# Reading an antibody interface on a transglycosylase SLT domain protein

An arginine projects from one helix of the target, with a patch of alanines and leucines nearby and a methionine on the adjoining loop. This site belongs to a transglycosylase SLT domain-containing protein from Rhodospirillales, and the binder designed against it is an antibody Fv.

The target sequence is: MMILYLKCMLAVAAATSLPPRVLPVIQAIEGGRVGMARADANGTEDLGVMQVNSLWLPALAARAMLTEGETRQRLINDPCFNIAAAALILRTYLAETHGALLPAIGDYHSHTPALNAAYLAQAEQTAARLFNTPDR

The starting design is: VH: EVQLVQSGAEVKKPGESLKISCKGSGYKSKDYAFGWVRQMPGKGLEWMGIINLLNSRNRYSPSFQGQVTISADKSISTAYLQWSSLKASDTAMYYCARHNLRHGWSWIFDYWGQGTLVTVSS VL: QSVLTQPPSVSGAPGQRVTISCTGSSSNIGFENLVHWYQQLPGTAPKLLIVGNNYRPSGVPDRFSGSKSGTSASLAITGLQSEDEADYYCQSYDDSLSGGVFGGGTKLTVL

Structure prediction before any mutation:
Amino acid sequence: MMILYLKCMLAVAAATSLPPRVLPVIQAIEGGRVGMARADANGTEDLGVMQVNSLWLPALAARAMLTEGETRQRLINDPCFNIAAAALILRTYLAETHGALLPAIGDYHSHTPALNAAYLAQAEQTAARLFNTPDR
Amino acid sequence: EVQLVQSGAEVKKPGESLKISCKGSGYKSKDYAFGWVRQMPGKGLEWMGIINLLNSRNRYSPSFQGQVTISADKSISTAYLQWSSLKASDTAMYYCARHNLRHGWSWIFDYWGQGTLVTVSS
Amino acid sequence: QSVLTQPPSVSGAPGQRVTISCTGSSSNIGFENLVHWYQQLPGTAPKLLIVGNNYRPSGVPDRFSGSKSGTSASLAITGLQSEDEADYYCQSYDDSLSGGVFGGGTKLTVL
Repeated sequence: MMILYLKCMLAVAAATSLPPRVLPVIQAIEGGRVGMARADANGTEDLGVMQVNSLWLPALAARAMLTEGETRQRLINDPCFNIAAAALILRTYLAETHGALLPAIGDYHSHTPALNAAYLAQAEQTAARLFNTPDR
Repeated sequence: EVQLVQSGAEVKKPGESLKISCKGSGYKSKDYAFGWVRQMPGKGLEWMGIINLLNSRNRYSPSFQGQVTISADKSISTAYLQWSSLKASDTAMYYCARHNLRHGWSWIFDYWGQGTLVTVSS
Repeated sequence: QSVLTQPPSVSGAPGQRVTISCTGSSSNIGFENLVHWYQQLPGTAPKLLIVGNNYRPSGVPDRFSGSKSGTSASLAITGLQSEDEADYYCQSYDDSLSGGVFGGGTKLTVL
């Protein structure tokens, strides 16, 4: 069992009021890596270790006090920066779901109900594998 | 081990200029912003503005826009707060506080300087 | 005028429970922005007390707790002790100001 960037994920989770297991599970499912920029069919990109979508660049840049170009480069090449961005995105979905965590986790991947449900089922399975959670 | 050390107390007259400083130490990364916070005698905390040490971009509270200048020297991890012409109403305690740009941008001020008392009197 | 509203003072006897409210708007607390709490002991700089609505950093006793609902947040202190006598500030990010905003502060007196 290996949780990539665990120290950073724990620090980010604490600073963003997220359960400590959420970010590792999302990373394991998304399978992103440093240096990764994957183009989507809609003209956006999925960037870095958490596969942060480039649609978020304006909002992330504003919060980070960077340009969008600087933000894109940091998302691709800085794993802790990327993890922090994913946490902010998840907090934004929490606003949309009125604080409901599981729907917000699903929204990280897709608002399409079938894809959302499949993502959540994969998240439960991945959490059991990573954290050895026998009854859940 | 993380410390923010501010410059010493100042006694000034109206119309004089002033530049006070805040130096961070005990950490290696430059992924921090320094916020400036005013506390008038007997009053609460007021966010004045913030500067990103990586790129020297700053942002001001509307109440302080044009009233002060916030700047930084990233080579020595130091932020500055500057007045071109002090007023008696600038008499206050001024704190710097550190915001970590790598941990979710929730605008947490995790470490604070000891404060710089500025007294402006005729 | 503080953007976030706190009662000016609260008091309690040793061992009792008190709460300190922090009320914002849809552009800050109501937009699911996190609420942080700071303790300012007499004559000292503020110190981070509660992070992200309810997280206690290392060294903060578990008798301090935070919560958030709608446009409001609350700091609860149980088992009051004399060393808890301080000023308490809530703070959040405001999307319309693109910056940090503080509450007006609450003076806690331990009777």

Every structure and outcome here is computed, with no measured affinity behind it. Binder residues carry H: or L: for the heavy or light chain, and target residues have no prefix. Numbering runs sequentially along each chain and follows no antibody scheme. Each variant is built on the running best and compared with it.

## The charged surface around R74, D78 and R91

What happens with H:N58E + L:L34R, where the asparagine only grazes M65 and the leucine rests against T16 and R91?

Predicted affinity falls, and the starting design stays. The variant has no reliable pose from which to read contacts. An arginine beside R91 could be repelled, but the two substitutions cannot be judged separately.

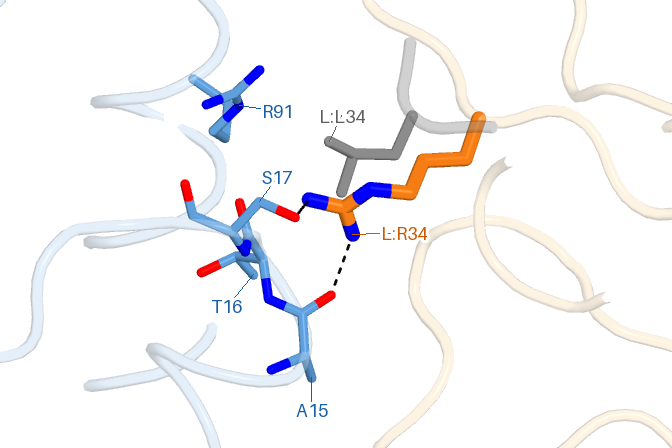
L:L34R is shown near A15, T16, S17 and R91, with the old side chain gray, the new one orange and target residues blue. Dashes in these pictures mark polar contacts in a single prediction; a bond that most other predictions lack is treated as absent in the text.

How does H:R102D fare, reversing the charge of a CDR-H3 arginine that forms a salt bridge with D78 but also lies near R74?

It ranks worse and is dropped. Its placement on the target is uncertain. With both charges nearby, aspartate may simply trade repulsion from R74 for repulsion from D78.

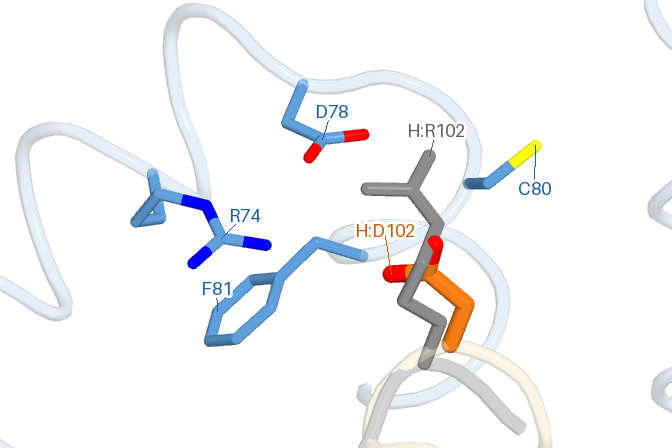
H:R102D is shown with R74, D78, C80 and F81.

What does H:G104R do at a CDR-H3 glycine that has no steady target contact?

The modelled interaction gets weaker, so glycine stays. No dependable pose emerges. Arginine may be too bulky here, or unwelcome near R63 and R91, or the loop may need glycine's flexibility.

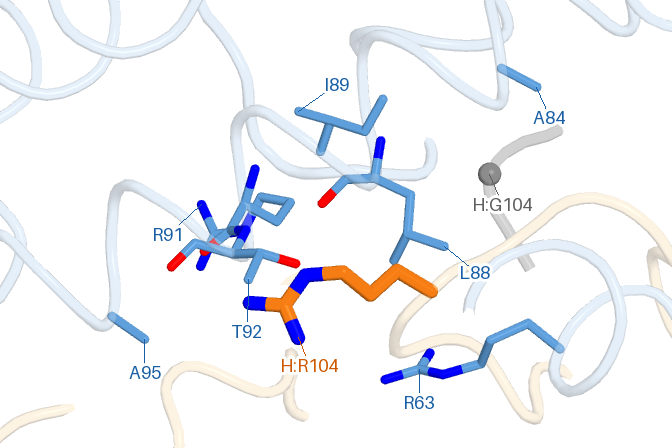
H:G104R is laid onto the earlier design's pose, near R63, L88, R91 and T92.

What follows from H:R102T + L:E32G, replacing that arginine by R74 and D78 along with a CDR-L1 glutamate that pairs with R91 and contacts A95?

Predicted affinity rises, and this variant becomes the running best. Threonine brushes R74, C80, F81 and A84, while glycine hardly reaches R91 and A95. Both salt bridges are gone, as is the packing of H:R59 on M65 and H:H103 on V12. A small neutral residue may suit the mixed charges around H:102, though neither substitution can be credited alone.

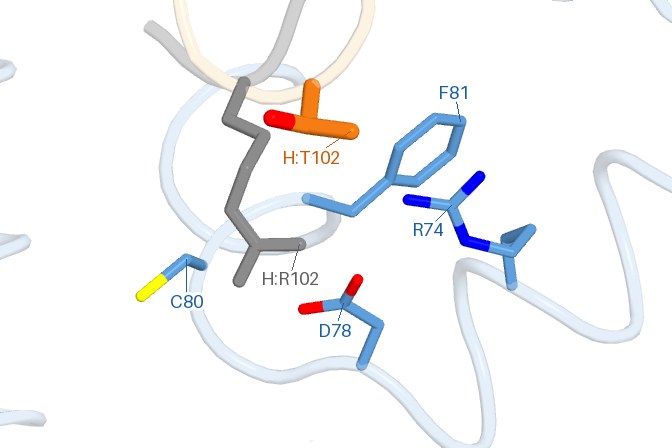
H:R102T is shown beside R74, D78, C80 and F81.

How does L:F31R compare, given that this CDR-L1 phenylalanine only skims R63, T92 and A95?

It is a better predicted binder and is carried forward. The arginine makes faint contact with R91, T92 and A95. These contacts do not explain the gain, especially as a positive charge now sits near R91.

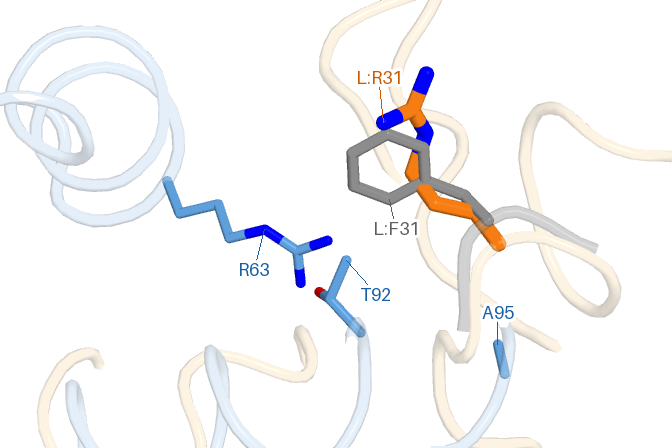
L:F31R is shown with R63, T92 and A95.

## The helical face at R63 and the M65 loop

What comes of H:W105Y + L:G32S? The tryptophan lies against L60, R63, A64, F81, A85 and L88, with a hydrogen bond from its backbone to R63, while the glycine grazes R91 and A95.

Predicted affinity decreases, and neither substitution is kept. Tyrosine retains most of those contacts, exchanges A64 for A84 and adds a hydrogen bond to the F81 backbone. Serine bonds to the R91 backbone and rests on A95. The new hydrogen bonds may not repay the cost of taking hydroxyl groups out of water, but either substitution could be responsible.

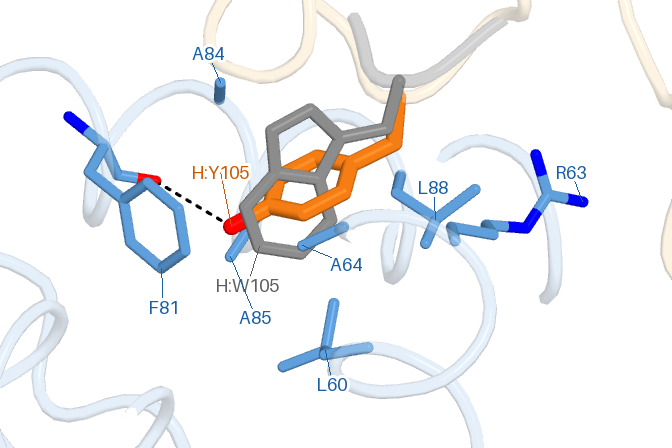
H:W105Y is shown among L60, R63, A64, F81, A84, A85 and L88.

What is the effect of H:N58I, at the CDR-H2 asparagine that just reaches M65?

Predicted affinity is about the same, and the running best keeps asparagine. Isoleucine touches M65 just as lightly, suggesting that this position contributes little.

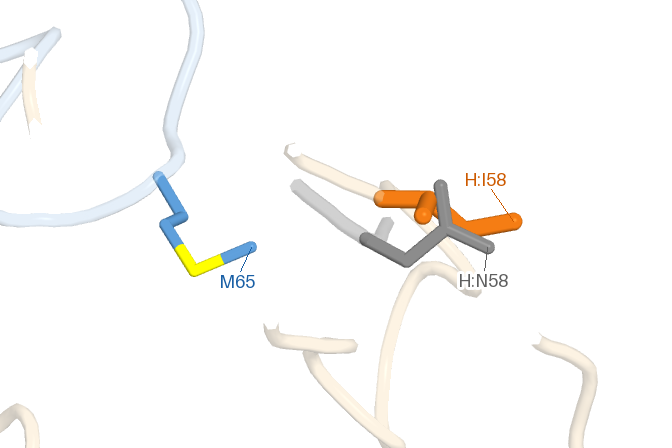
H:N58I is shown next to M65.

Where does L:N33W rank, replacing a CDR-L1 asparagine that hydrogen-bonds to R63?

It ranks far worse and is set aside. Tryptophan packs against R63, L88 and T92, but the hydrogen bond disappears, and so does the salt bridge from L:D95 to R63. The large ring probably disrupts a polar arrangement that extra packing cannot replace.

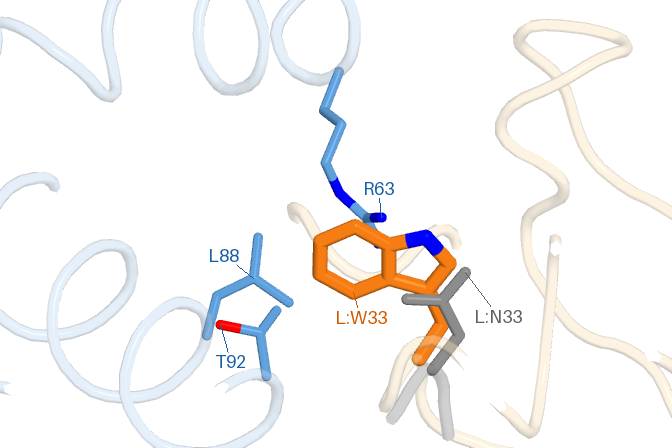
L:N33W is shown with R63, L88 and T92.

What about H:N52Y + L:G52H, where the asparagine leans on M65 and the glycine's backbone hydrogen-bonds to S17?

The modelled interaction gets much weaker, and the pair is dropped. Tyrosine still contacts M65, as H:R59 now does again. Histidine packs against A15 and bonds to its backbone in place of the S17 bond. Both side chains grow, so crowding at either site is plausible.

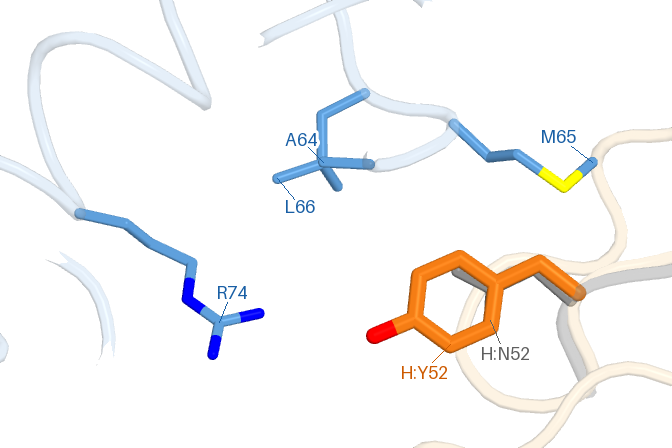
H:N52Y is shown near A64, M65, L66 and R74.

How does the design respond to L:N33Y + L:D95Q, which changes both the asparagine hydrogen-bonded to R63 and the CDR-L3 aspartate salt-bridged to it?

Predicted affinity falls sharply, leaving the running best unchanged. The complex cannot be modelled with confidence. A likely cause is that R63 loses its compact polar partner and its countercharge together, though the share of each is unknown.

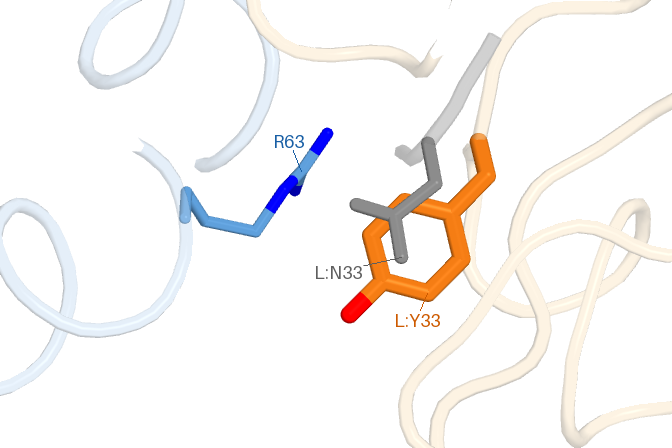
L:N33Y is shown beside R63.

What does H:I50Y bring to CDR-H2, where the isoleucine sits against M65?

This variant is a far poorer predicted binder, so isoleucine stays. Tyrosine also packs against M65, and H:R59 regains its contact there. The contacts alone do not account for the loss, although the ring may be too large for the space.

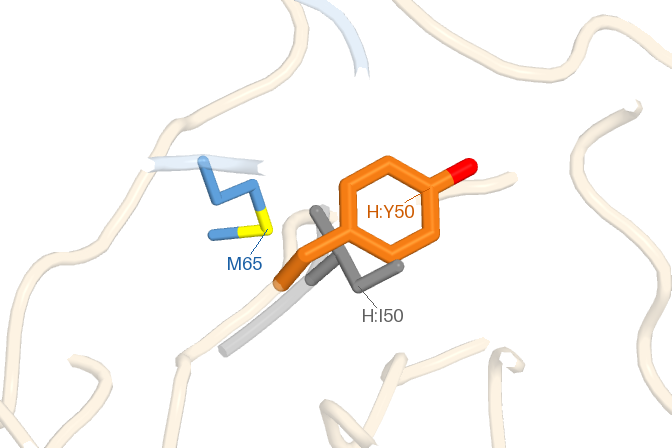
H:I50Y is shown against M65.

## The nonpolar surface under CDR-H3

What happens with H:H103F, at a histidine in light contact with V12 and A84?

Predicted affinity increases, and phenylalanine joins the running best. It packs against both V12 and A84. Elsewhere, H:T102 settles on C80, L:V51 on A15 and L:N53 on S17, while L:G52 loses its backbone bond to S17. A nonpolar ring probably matches valine and alanine better than histidine does.

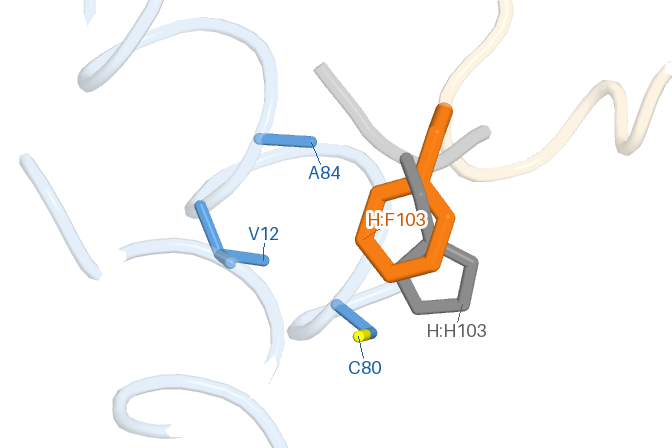
H:H103F is shown with V12, C80 and A84.

How does H:L101M + H:W105I fare? The leucine brushes A64 and F81, while the tryptophan now contacts L60, R63, F81, A84, A85 and L88, bonding to the L60 backbone and, through its own backbone, to R63.

The modelled interaction gets stronger, and both substitutions are kept. Methionine packs against A64, and isoleucine covers R63, A64, A84, A85 and L88 without either hydrogen bond. The two aliphatic side chains may fit this alanine-rich surface more closely, but their separate effects are unknown.

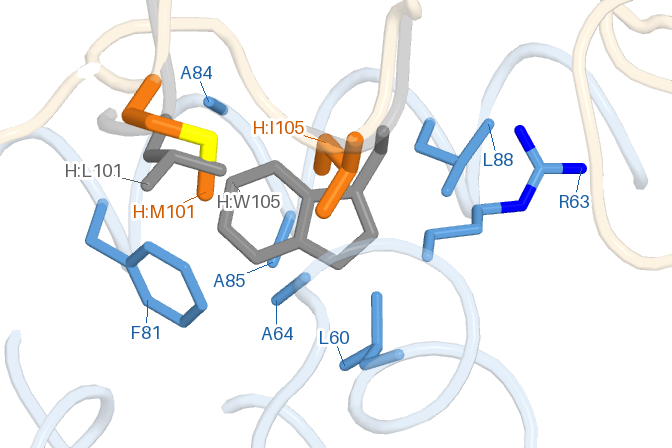
H:L101M + H:W105I is shown among L60, R63, A64, F81, A84, A85 and L88.

## The flanking contacts of CDR-H2 and CDR-L1

What results from H:I50M + L:G32A, changing the isoleucine on M65 and the glycine that skims R91 and A95?

The variant ranks worse and is not kept. Methionine holds the M65 contact, joined by H:R59, and alanine presses on R91 and T92. L:R31 also no longer lies close to the like charge of R63. These changes look harmless or helpful, so they leave the decline unexplained.

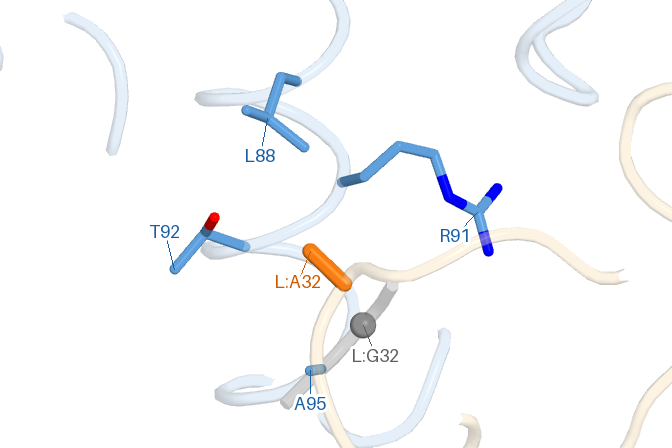
L:G32A is shown near L88, R91, T92 and A95.

What does L:N33I do in place of the asparagine that hydrogen-bonds to R63?

Predicted affinity decreases, and asparagine stays. Isoleucine scarcely reaches R63. Meanwhile H:R59 regains M65, L:G52 recovers its bond to S17, and L:R31 is no longer near R63. Because isoleucine is close to asparagine in size, the missing hydrogen bond is the likely cause, and bulk may explain the larger loss with tryptophan.

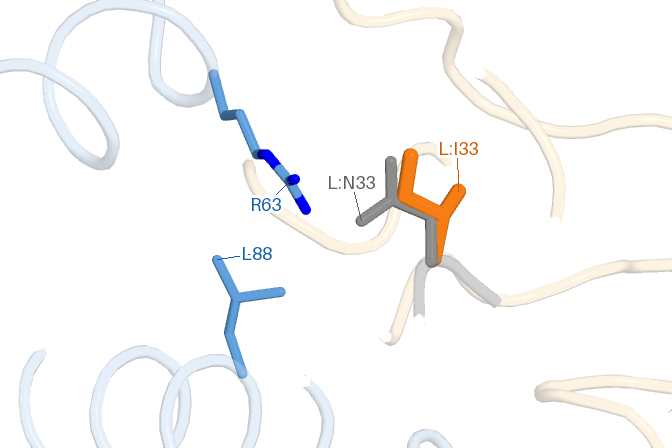
L:N33I is shown with R63 and L88.

## The whole interface

The best design overall carries H:L101M + H:R102T + H:H103F + H:W105I + L:F31R + L:E32G. It ranks far better than the start, and its interface is predicted with confidence.

Its sequence is: VH: EVQLVQSGAEVKKPGESLKISCKGSGYKSKDYAFGWVRQMPGKGLEWMGIINLLNSRNRYSPSFQGQVTISADKSISTAYLQWSSLKASDTAMYYCARHNMTFGISWIFDYWGQGTLVTVSS VL: QSVLTQPPSVSGAPGQRVTISCTGSSSNIGRGNLVHWYQQLPGTAPKLLIVGNNYRPSGVPDRFSGSKSGTSASLAITGLQSEDEADYYCQSYDDSLSGGVFGGGTKLTVL

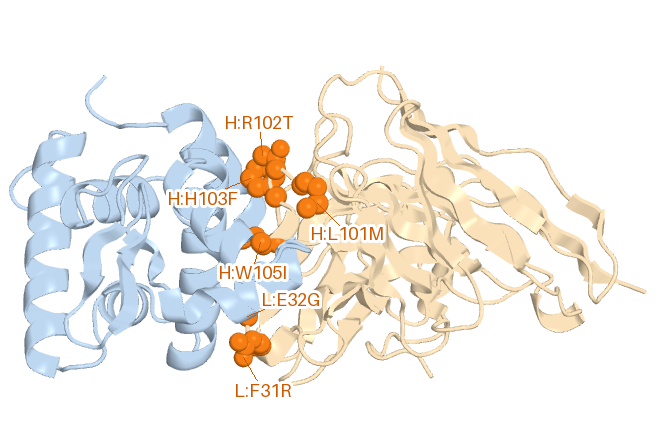
The final complex is shown with the target pale blue, the binder pale orange and the side chains that differ from the start as orange spheres.

What does this target want from a binder?

The predictions favor polar partners for R63, namely a hydrogen bond from L:N33 and a salt bridge from L:D95, with L:Y93 packed alongside and H:W107 bonded to the R63 backbone. On the nearby helices they favor nonpolar CDR-H3 side chains: phenylalanine at H:103 against V12, and methionine at H:101 with isoleucine at H:105 over A64, A84, A85 and L88.

Around this core, H:I50 meets M65, H:D31 pairs with R74 and H:R57 with E70. L:L34 rests on T16 and R91, and residues in and beside CDR-L2 cover A14, A15 and S17. Threonine at H:102 and glycine at L:32 are favored as a pair, and arginine at L:31 is favored for unclear reasons.

The predictions argue against aromatic bulk at L:33 or H:50, aspartate at H:102, arginine at H:104, and any trade that gives up the polar partners of R63 for more packing.